Side chains at the interface of a minibinder and a DUF2185 protein

The target was a bacterial DUF2185 domain-containing protein.

Target sequence: MKQPGPFEDPENVVVITIDRIMKRESPTLYVTHDEDDGTWQFLDGGEVKEEEARLLSLKEMVNIDPSLTQLSDLPLGWIAWRDNQYSEWIRAQR

Starting binder sequence: LKSRYKPMLLNGEELNIIIDGKTYTLYFDEYLGEYIVEDENGDYAKDLDAVEMIKDFAEPIMS

Predicted starting complex, target first:
């Protein structure tokens, strides 16, 4: 059994998602690792109203969607997206 | 989304952050000139690792 590849960030680092993802009503499909401040955003690619934004620890975010550990090595300034929760992540530098 | 939090903190609004199933409140105290993190009871948060992570989130937004 492989050890999961942990994020370099501390597990309680604060990250950004949206209400529908936090409630497990929508899959995570669009992820950013922002170069300017190291913040992570976990989104679904749909339209987002600002009041839907939610702040939570990276550990809580991984509990919601364990597949996000696949992106633990996504470098600063990169994004990742996928068509659905069963697709491979596509990565790009922003 | 991240651009929303700088105006909120500058306007004295509170941010809620969830760590390990616990909700913390972050705000800037103009009298003390510093960020304050409170636990769910309104007391200063006692989990120093959580406080550090919350303050690290706020610091780049304000600088």

All structures and outcomes described here were computed predictions, not experimental measurements.

Round 1 applied Lys2His/Ile18Ala/Ile19Glu to the starting binder, and the variant was predicted to bind worse. Binder Lys2 had formed salt bridges with target Asp34, Asp36 and Asp37, while binder Ile18 and Ile19 had rested against target Met22 and Ser57, respectively. Lost charge pairing and packing were both plausible causes, but the variant could not be placed reliably on the target. The start remained the running best.

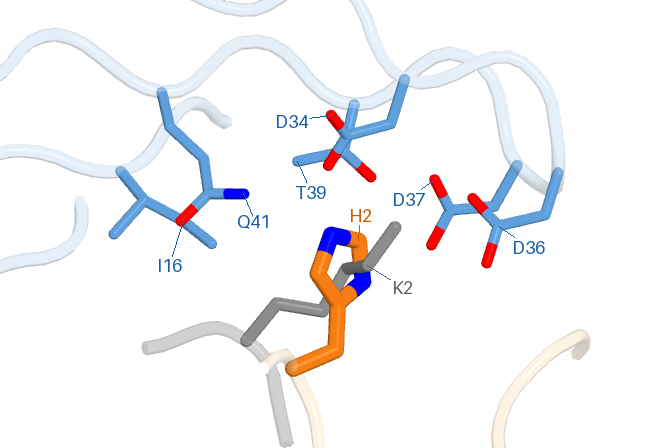
Lys2His overlaid on the earlier pose near target Asp34, Asp36 and Asp37, with the old side chain gray, the new one orange and target residues blue. These views use one predicted model apiece and draw its polar contacts as dashes; the description keeps to bonds found in a majority of the models.

In round 2, Asp20His/Phe57Val was predicted to diminish binding and was dropped. The binder's loop residue Asp20 had paired with target Lys59, and Phe57, in its second helix, had covered target Val14, Ile16 and Leu55. No dependable pose emerged, though histidine lacks the negative charge and valine offers much less nonpolar surface.

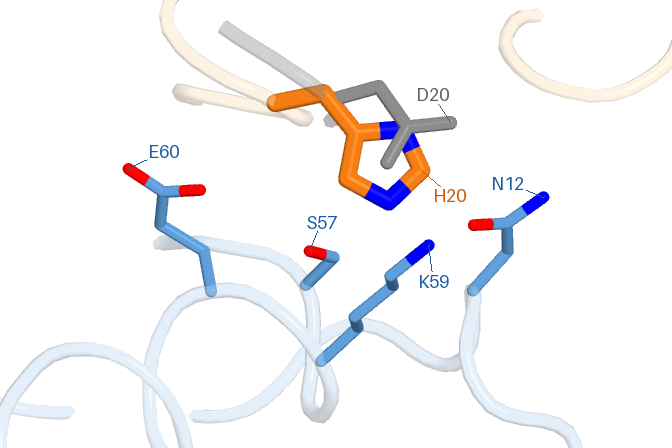
Asp20His with target Asn12, Ser57, Lys59 and Glu60.

Round 3 tried Pro60Arg, which was predicted to boost binding greatly. Proline, in the binder's second helix, had leaned on target Asp37. Arginine kept that contact and added a hydrogen bond to the backbone of target Val14. A positive side chain probably suited the nearby acidic loop, and removing proline may also have steadied the helix. This variant became the running best.

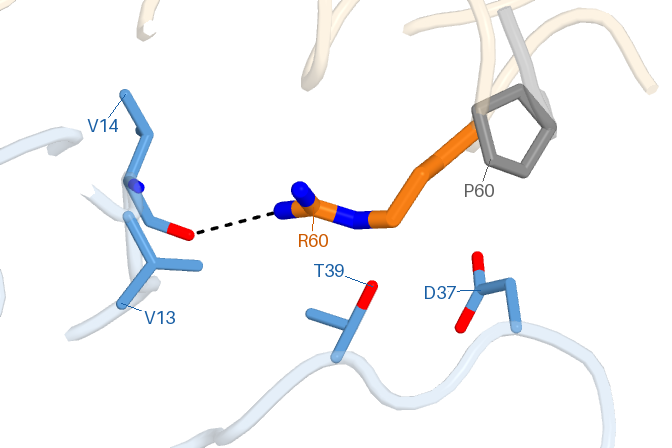
Pro60Arg with target Val13, Val14, Asp37 and Thr39.

Arg4Tyr, in round 4, left predicted binding about the same and was not kept. In the binder's first helix, arginine had touched target Glu50 and hydrogen-bonded to its backbone. Tyrosine lost the bond but lay against both Glu50 and Ala53 of the target. New hydrogen bonds from binder Leu1 and Tyr5 may have offset the loss.

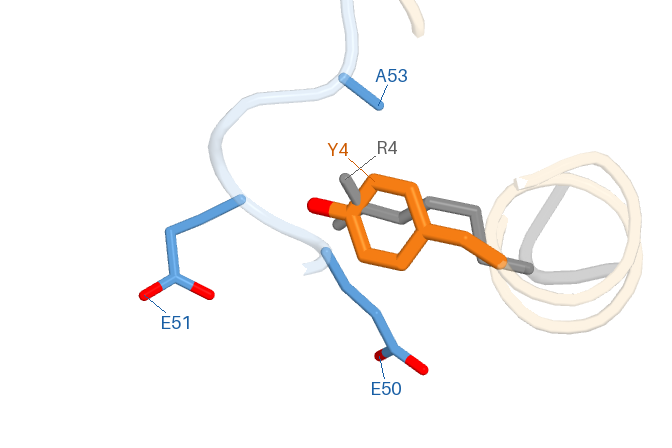
Arg4Tyr with target Glu50, Glu51 and Ala53.

Round 5 combined Leu15Ala/Ile18Leu/Phe57His, which was predicted to bind far worse and was discarded. In the binder's first strand, Ala15 nearly lost touch with target Leu55, whereas Leu18 preserved the backbone hydrogen bonds to target Leu55 and Ser57. Binder His57 bonded to the backbone of target Val14 but set a polar ring on a nonpolar patch. Poorer coverage of that patch was a likely cause, although no single substitution could be blamed.

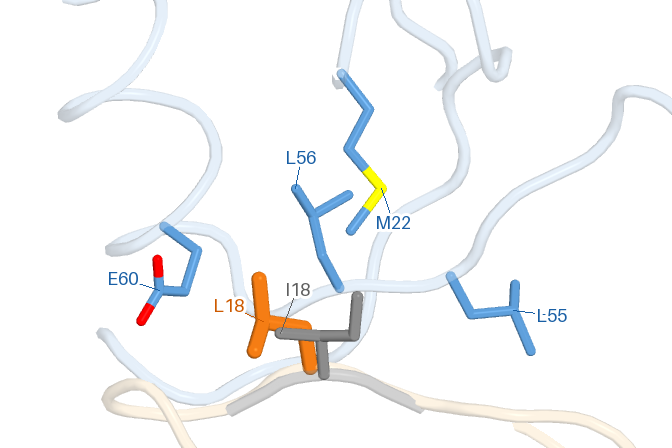
Ile18Leu with target Met22, Leu55, Leu56 and Glu60.

In round 6, Ile19Leu was predicted to diminish binding, so isoleucine stayed. Both isomers met target Ser57 from the binder's strand. With leucine, however, binder Ile18 lost contact with target Glu60, and binder Met53 traded target Val13 and Ser57 for Pro10. Beta-branched side chains favor strands, so isoleucine may have held this region in better alignment.

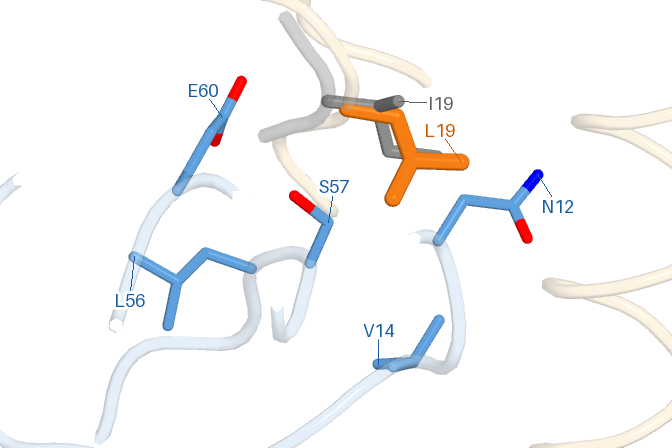
Ile19Leu with target Val14, Leu56, Ser57 and Glu60.

Round 7 introduced Tyr5Trp, and the variant was predicted to bind far worse. Tyrosine in the binder's first helix had rested on target Ile16 and Leu55. Tryptophan kept both and added target Ala53, so the contacts did not explain the result. Tyrosine was retained.

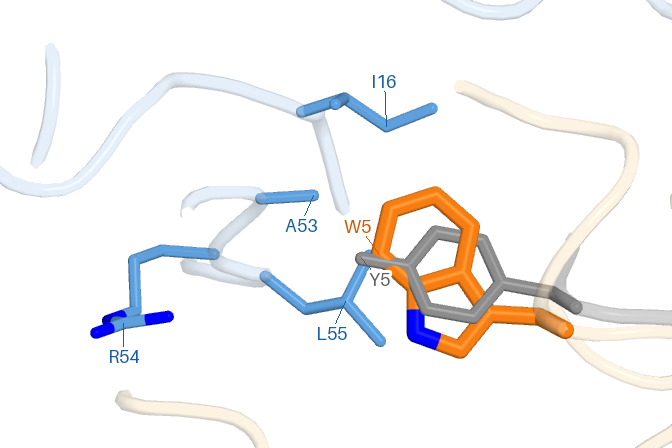
Tyr5Trp with target Ile16, Ala53, Arg54 and Leu55.

The round 8 pair, Leu1Arg/Leu15Tyr, was predicted to diminish binding sharply and was set aside. The binder's N-terminal Leu1 had nestled among target Ile16, Val48 and Ala53, and its Leu15 had touched target Leu55. A charge at the first site or extra bulk at the second could have spoiled the fit, but the modelled complex was too uncertain to tell.

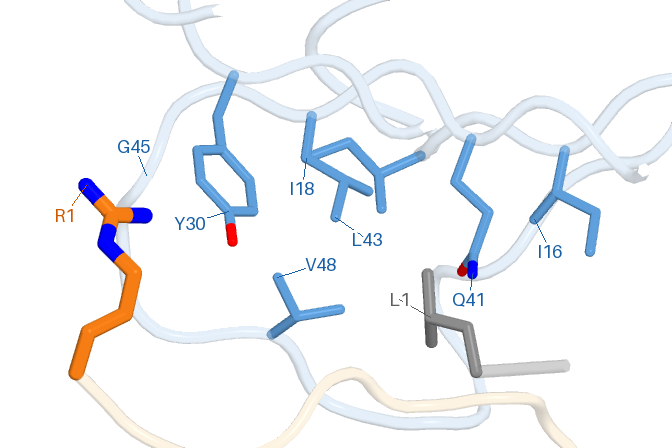
Leu1Arg overlaid on the earlier pose near target Ile16, Ile18, Leu43 and Val48.

Round 9 tested Arg4Gly/Ile17Phe/Ile54Phe, which was predicted to bind far worse and was not kept. Binder Arg4 had contacted target Glu50, binder Ile17 had sat against target Val14 and Leu55, and binder Ile54 had only grazed that valine. Two new rings might have crowded the area, and glycine might have loosened the first helix. Without a trustworthy pose, both ideas remained conjecture.

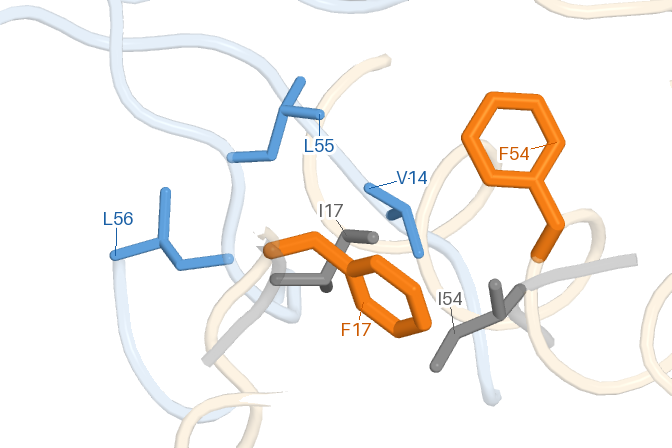
Ile17Phe/Ile54Phe overlaid on the earlier pose near target Val14, Leu55 and Leu56.

With Tyr5Leu/Arg60Lys in round 10, predicted binding was essentially unchanged, and the running best stood. Binder Leu5 kept target Ile16 but lost Leu55. Binder Lys60 lay against target Thr39, giving up arginine's contacts with target Val14 and Asp37. The hydrogen bond to Val14 therefore seemed dispensable, at least with the positive charge retained, although the two substitutions could have offset each other.

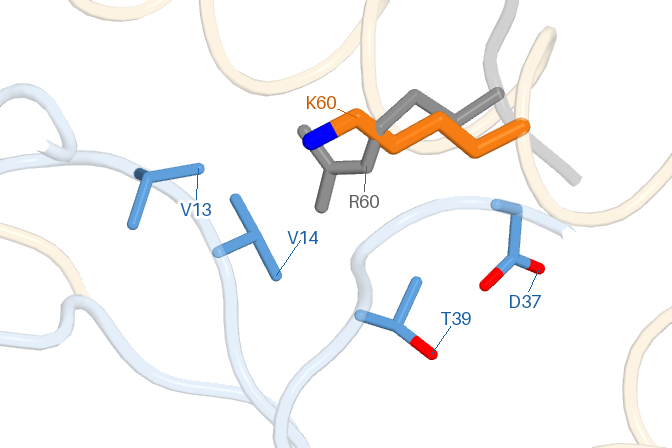
Arg60Lys with target Val13, Val14, Asp37 and Thr39.

Round 11 made Phe57His alone, and it was predicted to diminish binding greatly. Phenylalanine had spanned target Val14 and Leu55, while histidine reached only Val14. This patch appeared to need a large nonpolar side chain, and the substitution could have accounted for much of the loss in round 5. Phenylalanine stayed.

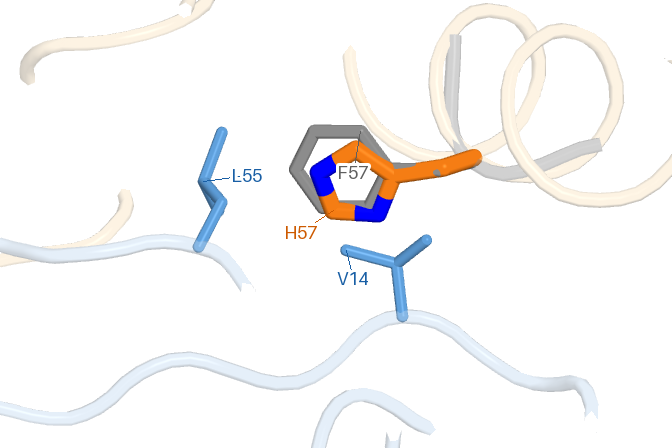
Phe57His with target Val14 and Leu55.

In round 12, the variant carrying only Leu1Arg was predicted to bind far worse and was rejected. It had no reliable placement, but the nonpolar pocket of target Ile16, Val48 and Ala53, which had held leucine, was presumably a poor home for a charge. A loss like that of round 8 thus needed no change at binder position 15.

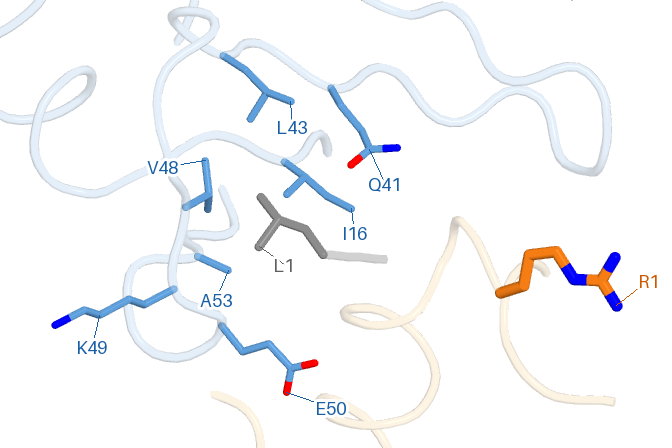
Leu1Arg overlaid on the earlier pose near target Ile16, Leu43, Val48 and Ala53.

Round 13 brought Leu48Glu/Met53Ala/Ser63Gln, which was predicted to bind better. In the binder's second helix, Met53 had touched target Asn12, Val13, Val14 and Ser57, and alanine kept only Asn12. The backbone of binder Asp49 gained a hydrogen bond to that asparagine, and the binder's terminal Gln63 gained one to the backbone of target Asp36. Binder position 48 had no lasting target contact before or after. The new bonds may have outweighed the lost packing, though credit could not be divided. All three substitutions entered the running best.

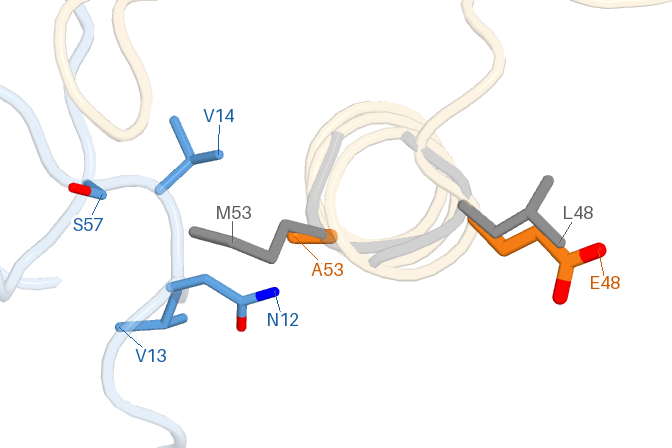
Met53Ala/Leu48Glu with target Asn12, Val13, Val14 and Ser57.

Tyr5Leu/Ala58Ile, in round 14, was predicted to diminish binding and was dropped. Binder Leu5 again held target Ile16 and lost Leu55, while neither residue at binder position 58 steadily touched the target. Since Tyr5Leu had been tolerated in round 10, the cost may have come from the bulkier isoleucine in the second helix or from leucine's different surroundings.

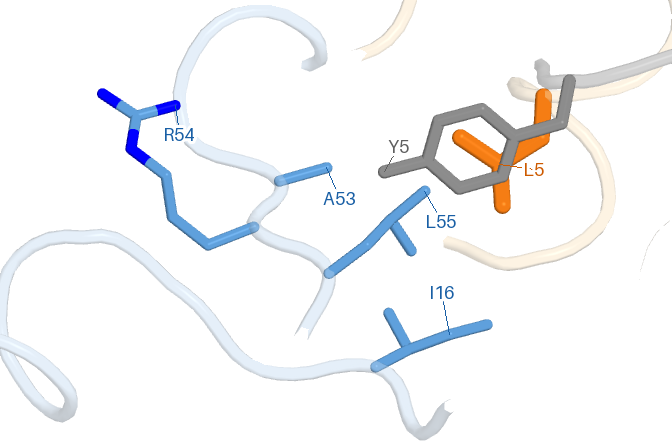
Tyr5Leu with target Ile16, Ala53, Arg54 and Leu55.

In round 15, Pro7Arg/Ile61Leu was predicted to boost binding. Neither original residue had made a persistent target contact. Arg7, in the binder's first helix, formed a salt bridge with target Glu50, whereas binder Leu61 merely brushed target Asp37. Binder Tyr5 also left target Ile16 and hydrogen-bonded to the backbone of target Ala53 and Arg54. The charge pair and the removal of a helical proline were plausible reasons, but neither substitution was tested alone. Both joined the running best.

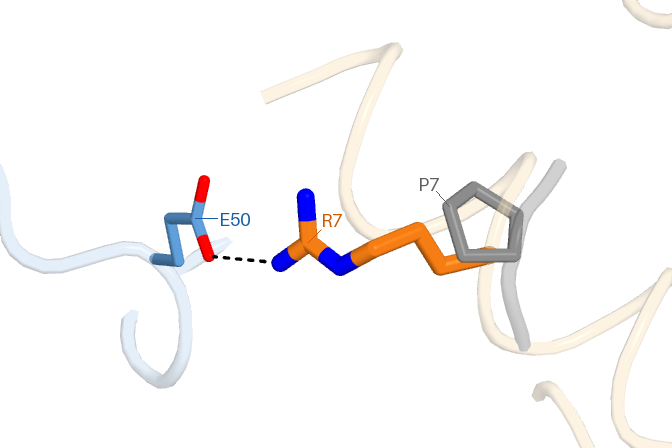
Pro7Arg with target Glu50.

Round 16 tried Ile17Glu/Ala50Ile/Arg60Leu, which was predicted to bind far worse and was discarded. Binder Glu17 kept target Leu55 but lost Val14, placing a carboxylate beside nonpolar surface. Binder Arg60 had by then been hydrogen-bonding to the backbone of target Asp37, a residue that leucine scarcely reached. Binder position 50 stayed at the fringe of target Asn12. Misplaced charge at 17 and lost charge at 60 could each have contributed.

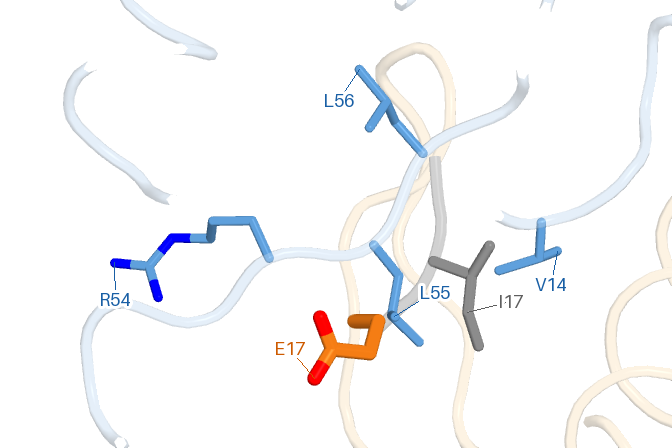
Ile17Glu with target Val14, Arg54, Leu55 and Leu56.

In round 17, Arg4His made little difference to predicted binding, and arginine stayed. Histidine still lay against target Glu50 but lost the hydrogen bond to its backbone and the contact with target Glu51. As with tyrosine in round 4, that bond appeared to matter little.

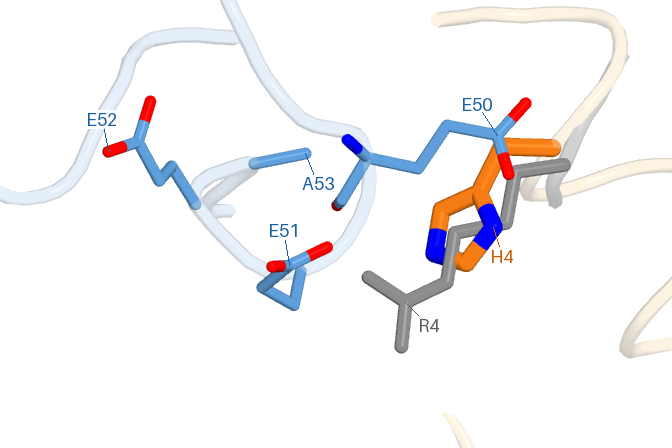
Arg4His with target Glu50, Glu51, Glu52 and Ala53.

The best design overall came from round 15. It carried Pro7Arg/Leu48Glu/Met53Ala/Pro60Arg/Ile61Leu/Ser63Gln and was predicted to bind far better than the start.

Final binder sequence: LKSRYKRMLLNGEELNIIIDGKTYTLYFDEYLGEYIVEDENGDYAKDEDAVEAIKDFAERLMQ

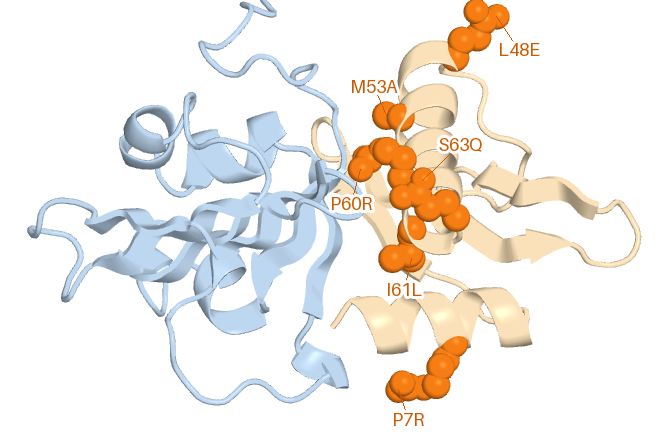
The whole final complex, with the target pale blue, the binder pale orange and side chains that differ from the start as orange spheres.

Taken together, the predictions favored nonpolar cover for the target's nonpolar surface. Binder Leu1 filled the pocket of target Ile16, Val48 and Ala53, while binder Leu15, Ile17 and Phe57 covered the patch around target Val14 and Leu55. The evidence was firmest for Leu1 and Phe57, which were each changed alone. Binder Ile18 paired its backbone with the target's strand, and beside it, at position 19, isoleucine was preferred to leucine. Tyrosine suited binder position 5, where leucine gave mixed results in combinations.

Around this core, the predictions favored positive side chains at binder positions 2 and 60, near target Asp34, Asp36 and Asp37, and at binder position 7, facing target Glu50. Of these, only position 60 was tested singly. Binder position 4 accepted arginine, tyrosine or histidine, and position 53 did not need a large side chain. The choices most clearly disfavored in the binder were arginine at 1, tryptophan at 5, histidine at 57 and proline at 60.